# Tuning a minibinder against a CdiI immunity protein

The target is a CdiI immunity protein domain-containing protein from Alphaproteobacteria, and the binder is an 85-residue minibinder. Every structure and binding outcome here is a computed prediction, with no assay behind it.

Target: MPAQMSDEFEGLCVGLDTALCRPHARAATIEDSRKRLDSAIHEALSGFDAASLVSLRDFISDVLASDDPAKQLEELWMNLKPTKVFFGGSNADESNSAYVYIFKQVRRAIEEKLTSAE

Starting binder: SKKELLEQAIDFGNNNKFSKKVTKKVKKAIKSGKPITQEQMNELVDLATKSYNKKYAKKGRTVDEDMVRFFLYQFVMFLDALKEQ

The predicted pose of the binder on its target:
């Protein structure tokens, strides 16, 4: 059975899907693509206060530490009936999934925001 | 090691389900000895994204092209590293 979704995680995913669907110029380079993803993540996180960011970080960390994080993250994402879906992955580590990659980047962005607020 | 890199490249290609056409075009570009141009990369991204959308993006969904570009670029880097070994 999939992990129980927190309200913060649902809000992040809805916001991220919205940000990724905004019209934009086609990326010309790999760096442009990375910047676009980073921008969408920061947009999705912009409305979260510190307590919500901590809760979100902890939820993401729990899913990433589970037996099959790629499957759980994809199932959680798809359950929200998003417009965007992700395909691809890397065998460089346990993040053999674009979903794992993306949510690791979200967690990194959360940690940076929490460090800056201190 | 060369053996570890080859295994990673095979697994990467399988996990991303890059078509034989995409893989062949990447190998041809690497064989030329020149960096893959932006036009070549965009052609490969278009081909891969079209295939993924046909297979996976149903009922109003679309595959995120930036993630396709990101992992296709990693595929190119793996194959290029194998050539240098």
């Amino acid at each position: 059975m999939p992990a129980q979704m927190s309200d913060e995680f649902e809000g992040l995913c809805v916001g991220l899907d919205t940000a990724l669907c905004r019209p934009h110029a086609r990326a010309a380079t790999i760096e442009d693509s990375r910047k676009r993803l980073d921008s969408a993540i920061h947009e999705a996180l912009s409305g979260f206060d510190a307590a919500s960011l901590v809760s979100l970080r902890d939820f993401i960390s729990d899913v990433l530490a589970s037996d099959d994080p790629a499957k759980q993250l994809e199932e959680l994402w798809m359950n929200l009936k998003p417009t965007k879906v992700f395909f691809g992955g890397s065998n460089a580590d346990e993040s053999n999934s674009a979903y794992v990659y993306i949510f690791k980047q979200v967690r990194r962005a959360i940690e940076e925001k929490l460090t800056s607020a201190e | 090691s060369k053996k570890e890199l080859l295994e990673q490249a095979i697994d990467f290609g399988n996990n991303n389900k890059f078509s034989k056409k995409v893989t062949k075009k990447v190998k041809k570009a690497i064989k030329s000895g020149k960096p893959i141009t932006q036009e070549q990369m965009n052609e490969l991204v278009d081909l891969a994204t079209k295939s993924y959308n046909k297979k996976y993006a149903k009922k109003g969904r679309t595959v995120d092209e930036d993630m396709v570009r990101f992992f296709l670029y990693q595929f190119v880097m793996f194959l290029d590293a194998l050539k240098e070994q």

The binder rests mainly on its fourth helix, where M67, F70, F71 and Y73 cover a hydrophobic patch of target I30, L37, F86, A98, Y101 and I102. Just before that helix, binder T62 and D64 pair backbone to backbone with the target loop at T83 and V85. Nearby, binder Y52 leans on target F87. On the polar side, binder D46 and E65 form salt bridges with target R26.

Each candidate adds mutations to the parent, the best design so far.

## 1. D64A and E65K

The predicted effect of D64A with E65K is that binding gets weaker. The candidate has no reliable pose, so only the old contacts offer clues. Binder D64 pairs with the backbone of target V85, which alanine could also do. E65K, however, puts a positive charge beside target R26 where a salt bridge stood, making repulsion a plausible cause. The starting design remains the parent.

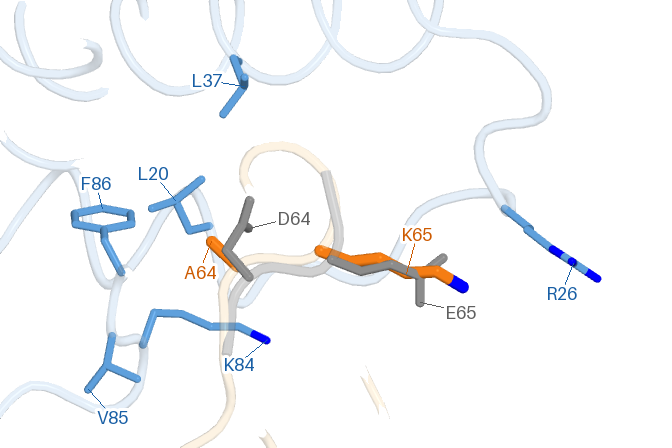
D64A and E65K near target R26, V85 and F86, with old side chains gray, new ones orange and target residues blue. Throughout, dashed lines are the polar contacts of just the one model drawn; the text counts only contacts that most of the models share.

## 2. E65Q and M67F

The modelled interaction between the target and the E65Q/M67F variant is essentially unaffected. Binder Q65 trades the salt bridge to target R26 for a hydrogen bond, and D46 loses its own bridge. F67 keeps target L37 and F86 but turns from A98, Y101 and I102 toward L20 and R36. A new salt bridge from binder D64 to target K84 may help offset the losses. Neither mutation is kept.

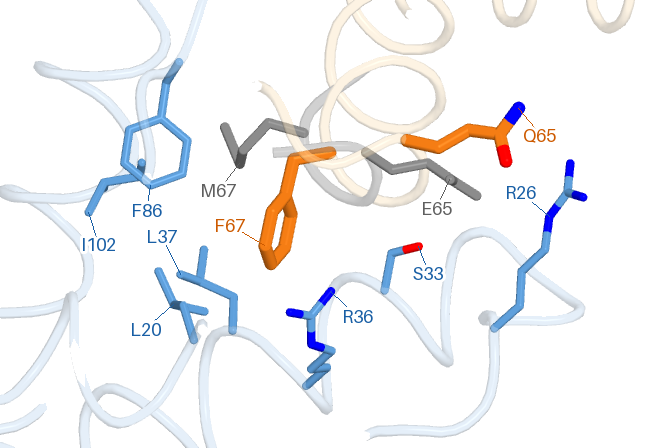
M67F and E65Q with target L20, R26, R36, L37 and F86.

## 3. D46T, E65R and D66S

Flag on D46T, E65R and D66S: a large predicted affinity loss. No trustworthy pose emerges. The set removes both acids that bridge to target R26, puts an arginine in place of one, and shortens binder D66, which sits against target S33, R36 and L37. Charge mismatch with these target arginines is a reasonable guess, though no single mutation can be blamed. The parent stands.

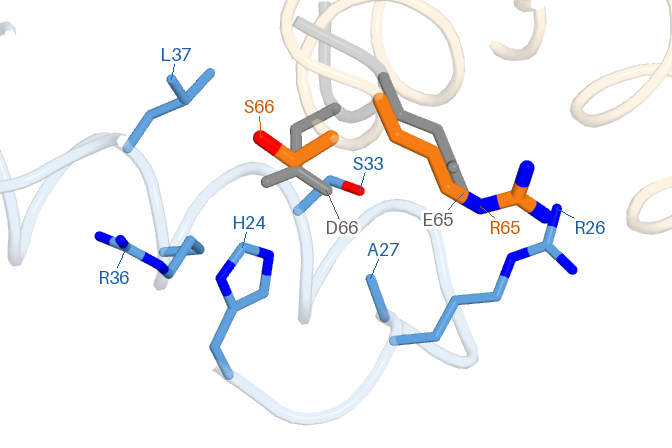
D66S and E65R near target R26, S33 and R36, with the variant laid onto the parent's pose.

## 4. D46E and R69M

Engineered into the parent, D46E and R69M are expected to loosen binding. Again the pose is uncertain. On paper both look sensible, since E46 keeps its charge and M69 removes a positive charge near target R26. But binder R69 also hydrogen-bonds to target S33 and lies against A27 and I30, which may matter more than the repulsion. The longer acid could also fit poorly. Both are dropped.

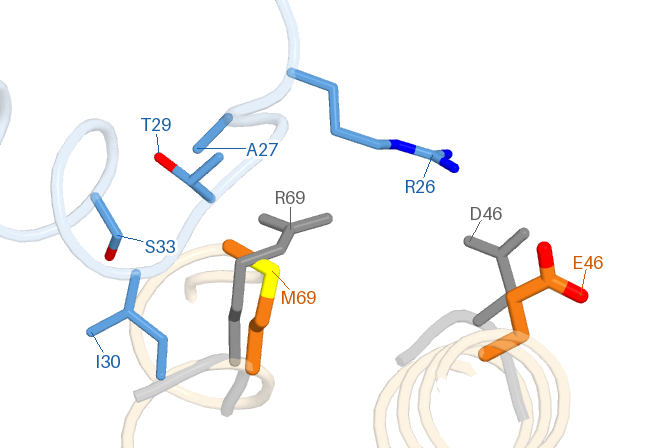
R69M and D46E with target R26, A27, I30 and S33.

## 5. K17L and G60R

The predicted effect of K17L and G60R on binding is about nil. In a binder loop, L17 reaches target F87 and N96, where lysine had no steady partner. R60 only grazes target T83, as glycine did, and binder Q38 slips off target A28. The added contact brings no net gain, so the parent stays.

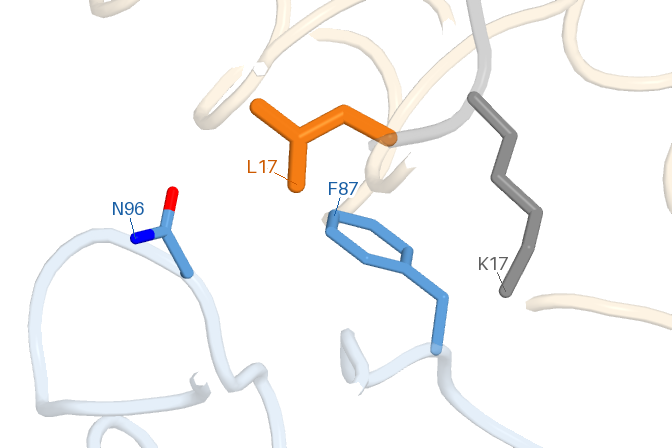
K17L beside target F87 and N96.

## 6. D11H, T62E and F71I

Relative to the parent, D11H, T62E and F71I give an equivalent predicted binder. Position 11 has no steady target contact either way. Binder E62 keeps the backbone pairing, which needs no particular side chain, and upgrades a hydrogen bond with target K84 to a salt bridge. The smaller I71 keeps target A98 but exchanges Y101 for F87. Gains and losses may cancel, and none of these mutations carries forward.

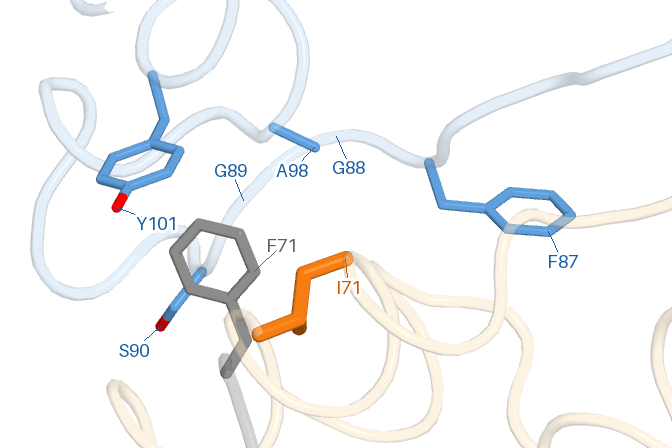
F71I among target F87, A98 and Y101.

## 7. N16D and F71Y

With N16D and F71Y, predicted binding is neither stronger nor weaker. Binder D16 gives up faint contact with target F87 and G88. Y71 hydrogen-bonds to the backbone of target S97 and touches F87, N96 and A98, but leaves Y101. Position 71 seems to tolerate several bulky side chains. The parent is unchanged.

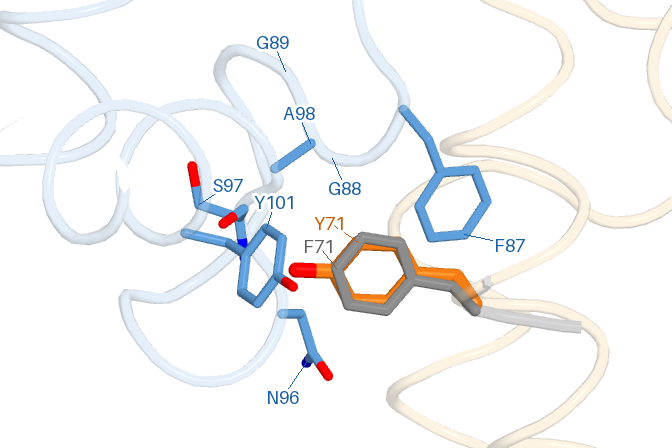
F71Y with target F87, N96, S97, A98 and Y101.

## 8. N42E and Y52V

The interaction with the N42E/Y52V variant is computed to hold level. In the binder's third helix, E42 forms a salt bridge with target R26 in place of a backbone hydrogen bond and packing, while V52 still reaches target F87. Since R26 already has acidic partners, another may add little. Neither mutation is adopted.

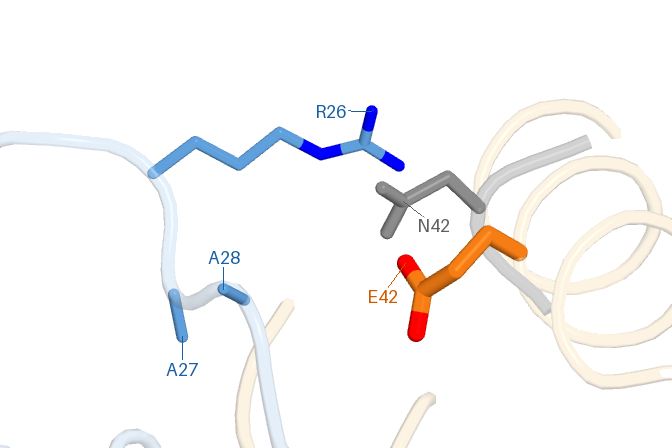
N42E next to target R26, A27 and A28.

## 9. N15H and D46N

Flag on N15H and D46N: probably no change in predicted affinity. Binder H15 brushes target G88 and G89 instead of N91 and N96. The neutral N46 loses the salt bridge to target R26, so that bridge looks dispensable, at least while binder E65 remains. The parent stays.

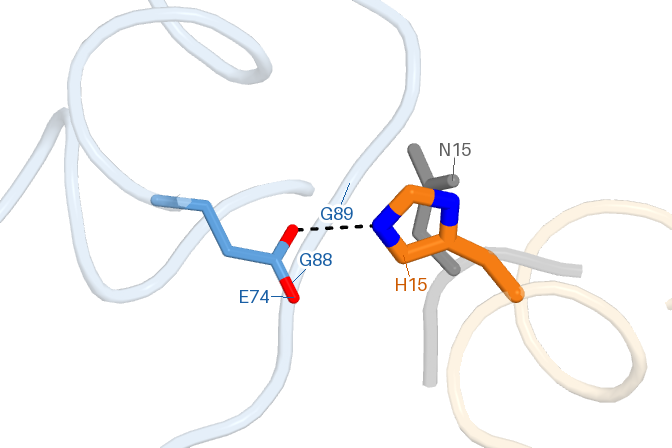
N15H near target G88 and G89, with the old binder laid onto the new pose.

## 10. N15Q and Y52L

Built into the parent, N15Q and Y52L tighten predicted binding. Glutamine is one carbon longer than asparagine, and binder Q15 settles against target N96, which N15 only skimmed. L52 keeps the contact with target F87, and binder V63 now joins it there. Better reach and a snugger fit around that ring could each contribute, despite a lost hydrogen bond from binder T62 to target K84. This candidate becomes the parent.

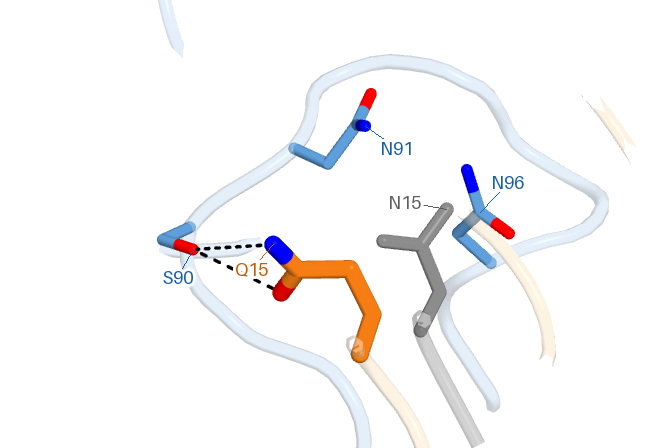
N15Q beside target S90, N91 and N96.

## 11. R61G and F70I

The computed effect of R61G and F70I on binding is strongly favorable. Binder F70 lay on target I30 and Y101, whereas the branched I70 fits against S33, R34 and L37 while keeping Y101. G61 gives up the arginine's contact with target M78 and most of that with V85. Meanwhile, binder V63 gains target V85 and D66 hydrogen-bonds to target H24. Losing bulk may let the loop and helix seat better, though the credit cannot be divided. Both mutations enter the parent.

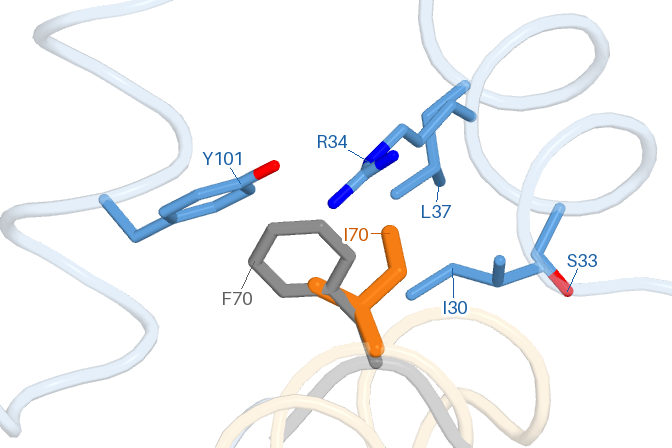
F70I among target I30, S33, R34, L37 and Y101.

## 12. N42G, E65P and I70A

Relative to the parent, N42G, E65P and I70A make a much poorer predicted binder. G42 and P65 hardly reach target R26, and A70 is too short to fill the space by target L37 and Y101. Binder D64 also loses its backbone pairing with target V85, perhaps because the neighboring proline constrains the chain. With damage at several sites, no one cause stands out. All are discarded.

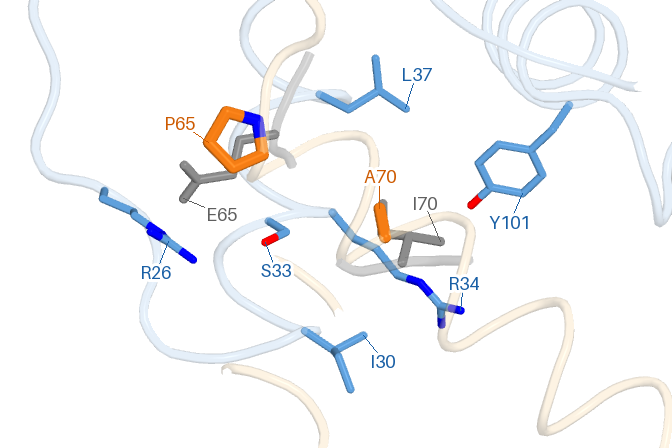
I70A and E65P with target R26, S33, R34, L37 and Y101.

## 13. F12K, N16Q and M67I

F12K, N16Q and M67I are predicted to strengthen binding. Positions 12 and 16, in the binder's first helix, have no steady partners in the parent. Now K12 hydrogen-bonds to target S95 and N96, and Q16 to the backbone of S95. Long polar side chains appear to suit this polar loop. I67 retains target L37, F86, F87 and I102 while releasing A98 and Y101, and binder K17 and F18 gain contacts along target F87 to G89. The whole set passes into the new parent.

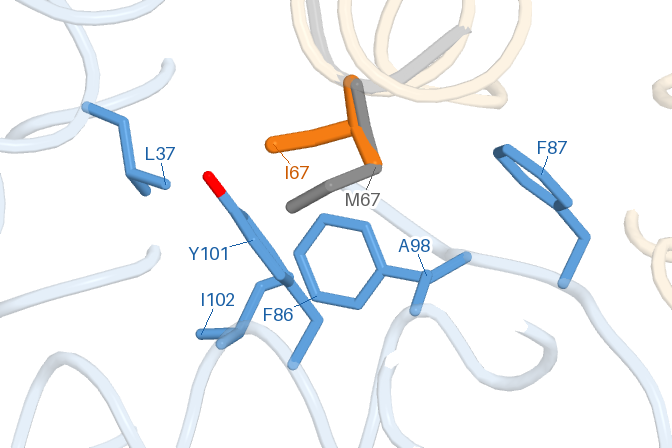
M67I with target L37, F86, F87, A98, Y101 and I102.

## 14. M41K, D64P and Q74E

The modelled interaction with the M41K/D64P/Q74E variant suffers badly. Binder positions 41 and 74 have little or no target contact before or after, which makes D64P the leading suspect. In this parent, D64 forms salt bridges with target R36 and K84 and pairs with the backbone of V85. Proline has neither a charge nor a backbone NH, and those bonds disappear. The parent is retained.

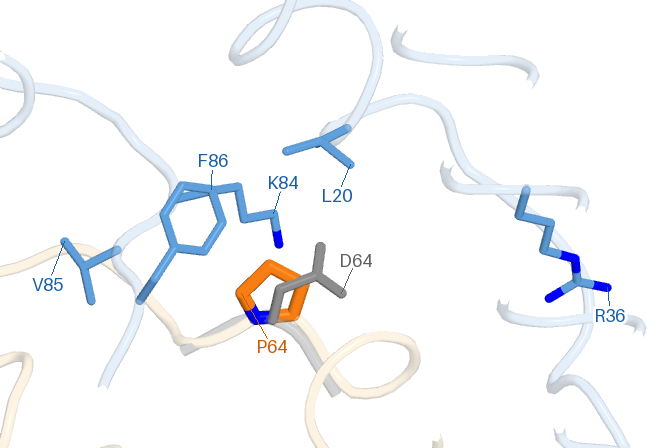
D64P beside target R36, K84, V85 and F86.

## 15. Q15N and K58D

Flag on Q15N and K58D: no real shift in expected affinity. Binder N15 still touches target N96 but loses the hydrogen bonds to it and to G89. Binder K12 and Q16 also lose hydrogen bonds, while K17 picks up target F87 and N96, perhaps compensating. Position 58 has no steady contact. Glutamine at 15 thus looks optional here, but the parent stays.

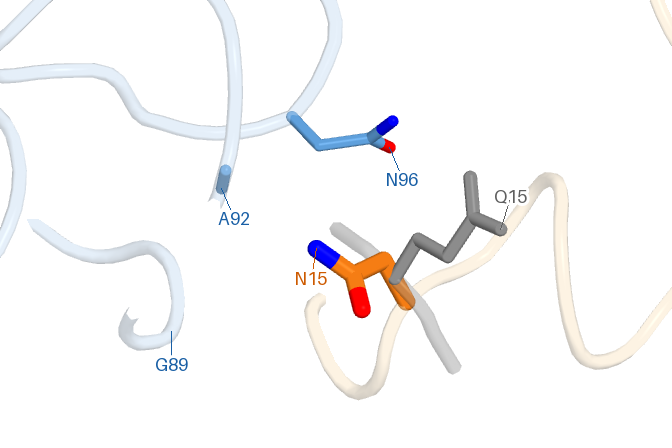
Q15N near target G89, A92 and N96.

## 16. Q16I, K17L and I70L

Added to the parent, Q16I, K17L and I70L are predicted to loosen binding. Binder I16 swaps a hydrogen bond to target S95 for packing against F87 and N96, and L17 leaves target G88 and G89. L70 keeps target I30, S33 and R34 but misses Y101. Either the thinner polar network or leucine's different branching could be responsible. None is kept.

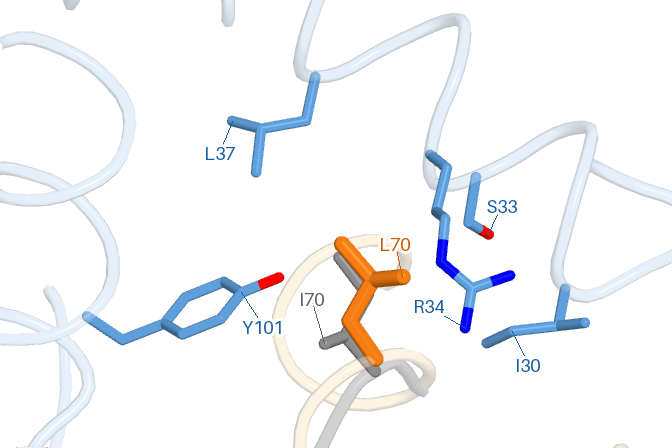
I70L among target I30, S33, R34, L37 and Y101.

## 17. K12F, L52Y and I70F

The predicted effect of K12F, L52Y and I70F, each restoring a starting residue, is strongly unfavorable. Binder F12 cannot make lysine's hydrogen bonds to target S95 and N96. F70 keeps target I30 and Y101 but loses S33 and R34, while Y52 still meets target F87. The result supports the earlier substitutions as a group, without ranking them, and the parent stands.

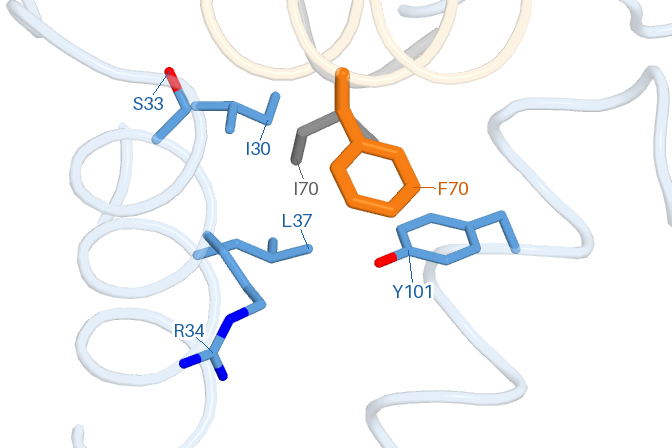
I70F with target I30, S33, R34, L37 and Y101.

## The best design

Candidate 13 is the overall best, carrying F12K, N15Q, N16Q, Y52L, R61G, M67I and F70I. Its interface is modelled with confidence, and its predicted binding is far better than the starting design's.

Final binder: SKKELLEQAIDKGNQQKFSKKVTKKVKKAIKSGKPITQEQMNELVDLATKSLNKKYAKKGGTVDEDIVRIFLYQFVMFLDALKEQ

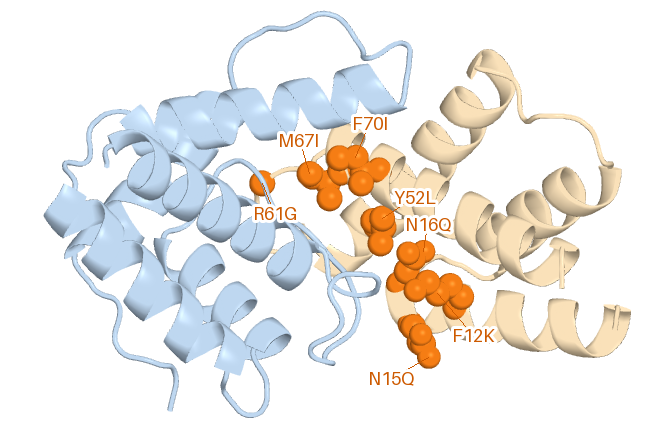
The final complex, with the target pale blue, the binder pale orange and side chains that differ from the start as orange spheres.

## What this target wants

The predictions favor a hydrophobic center on the binder's fourth helix. Isoleucine at 70 fits between target I30, S33, R34 and Y101, and candidates replacing it with alanine, leucine or phenylalanine all fare worse, though always with other mutations present. Positions 67 and 71 accept several sizable side chains, with I67 and F71 in the best design. Binder F18, L52, Y56, V63 and V68 gather around target F87.

Around that center, the models favor backbone pairing from binder 62 and 64 to target T83 and V85, with a small residue at 61. They prefer acids at 64, 65 and 66, facing target K84, R26 and R36, although glutamine is tolerated at 65. Binder R69 appears worth keeping for its bond to target S33. On the first helix, long polar residues such as K12 and Q16 suit target S95 and N96.

The predictions argue against a positive charge at binder 65, proline at 64 or 65, and hydrophobic replacements at 12 and 16. Extra salt bridges from 42 or 62 bring no evident gain.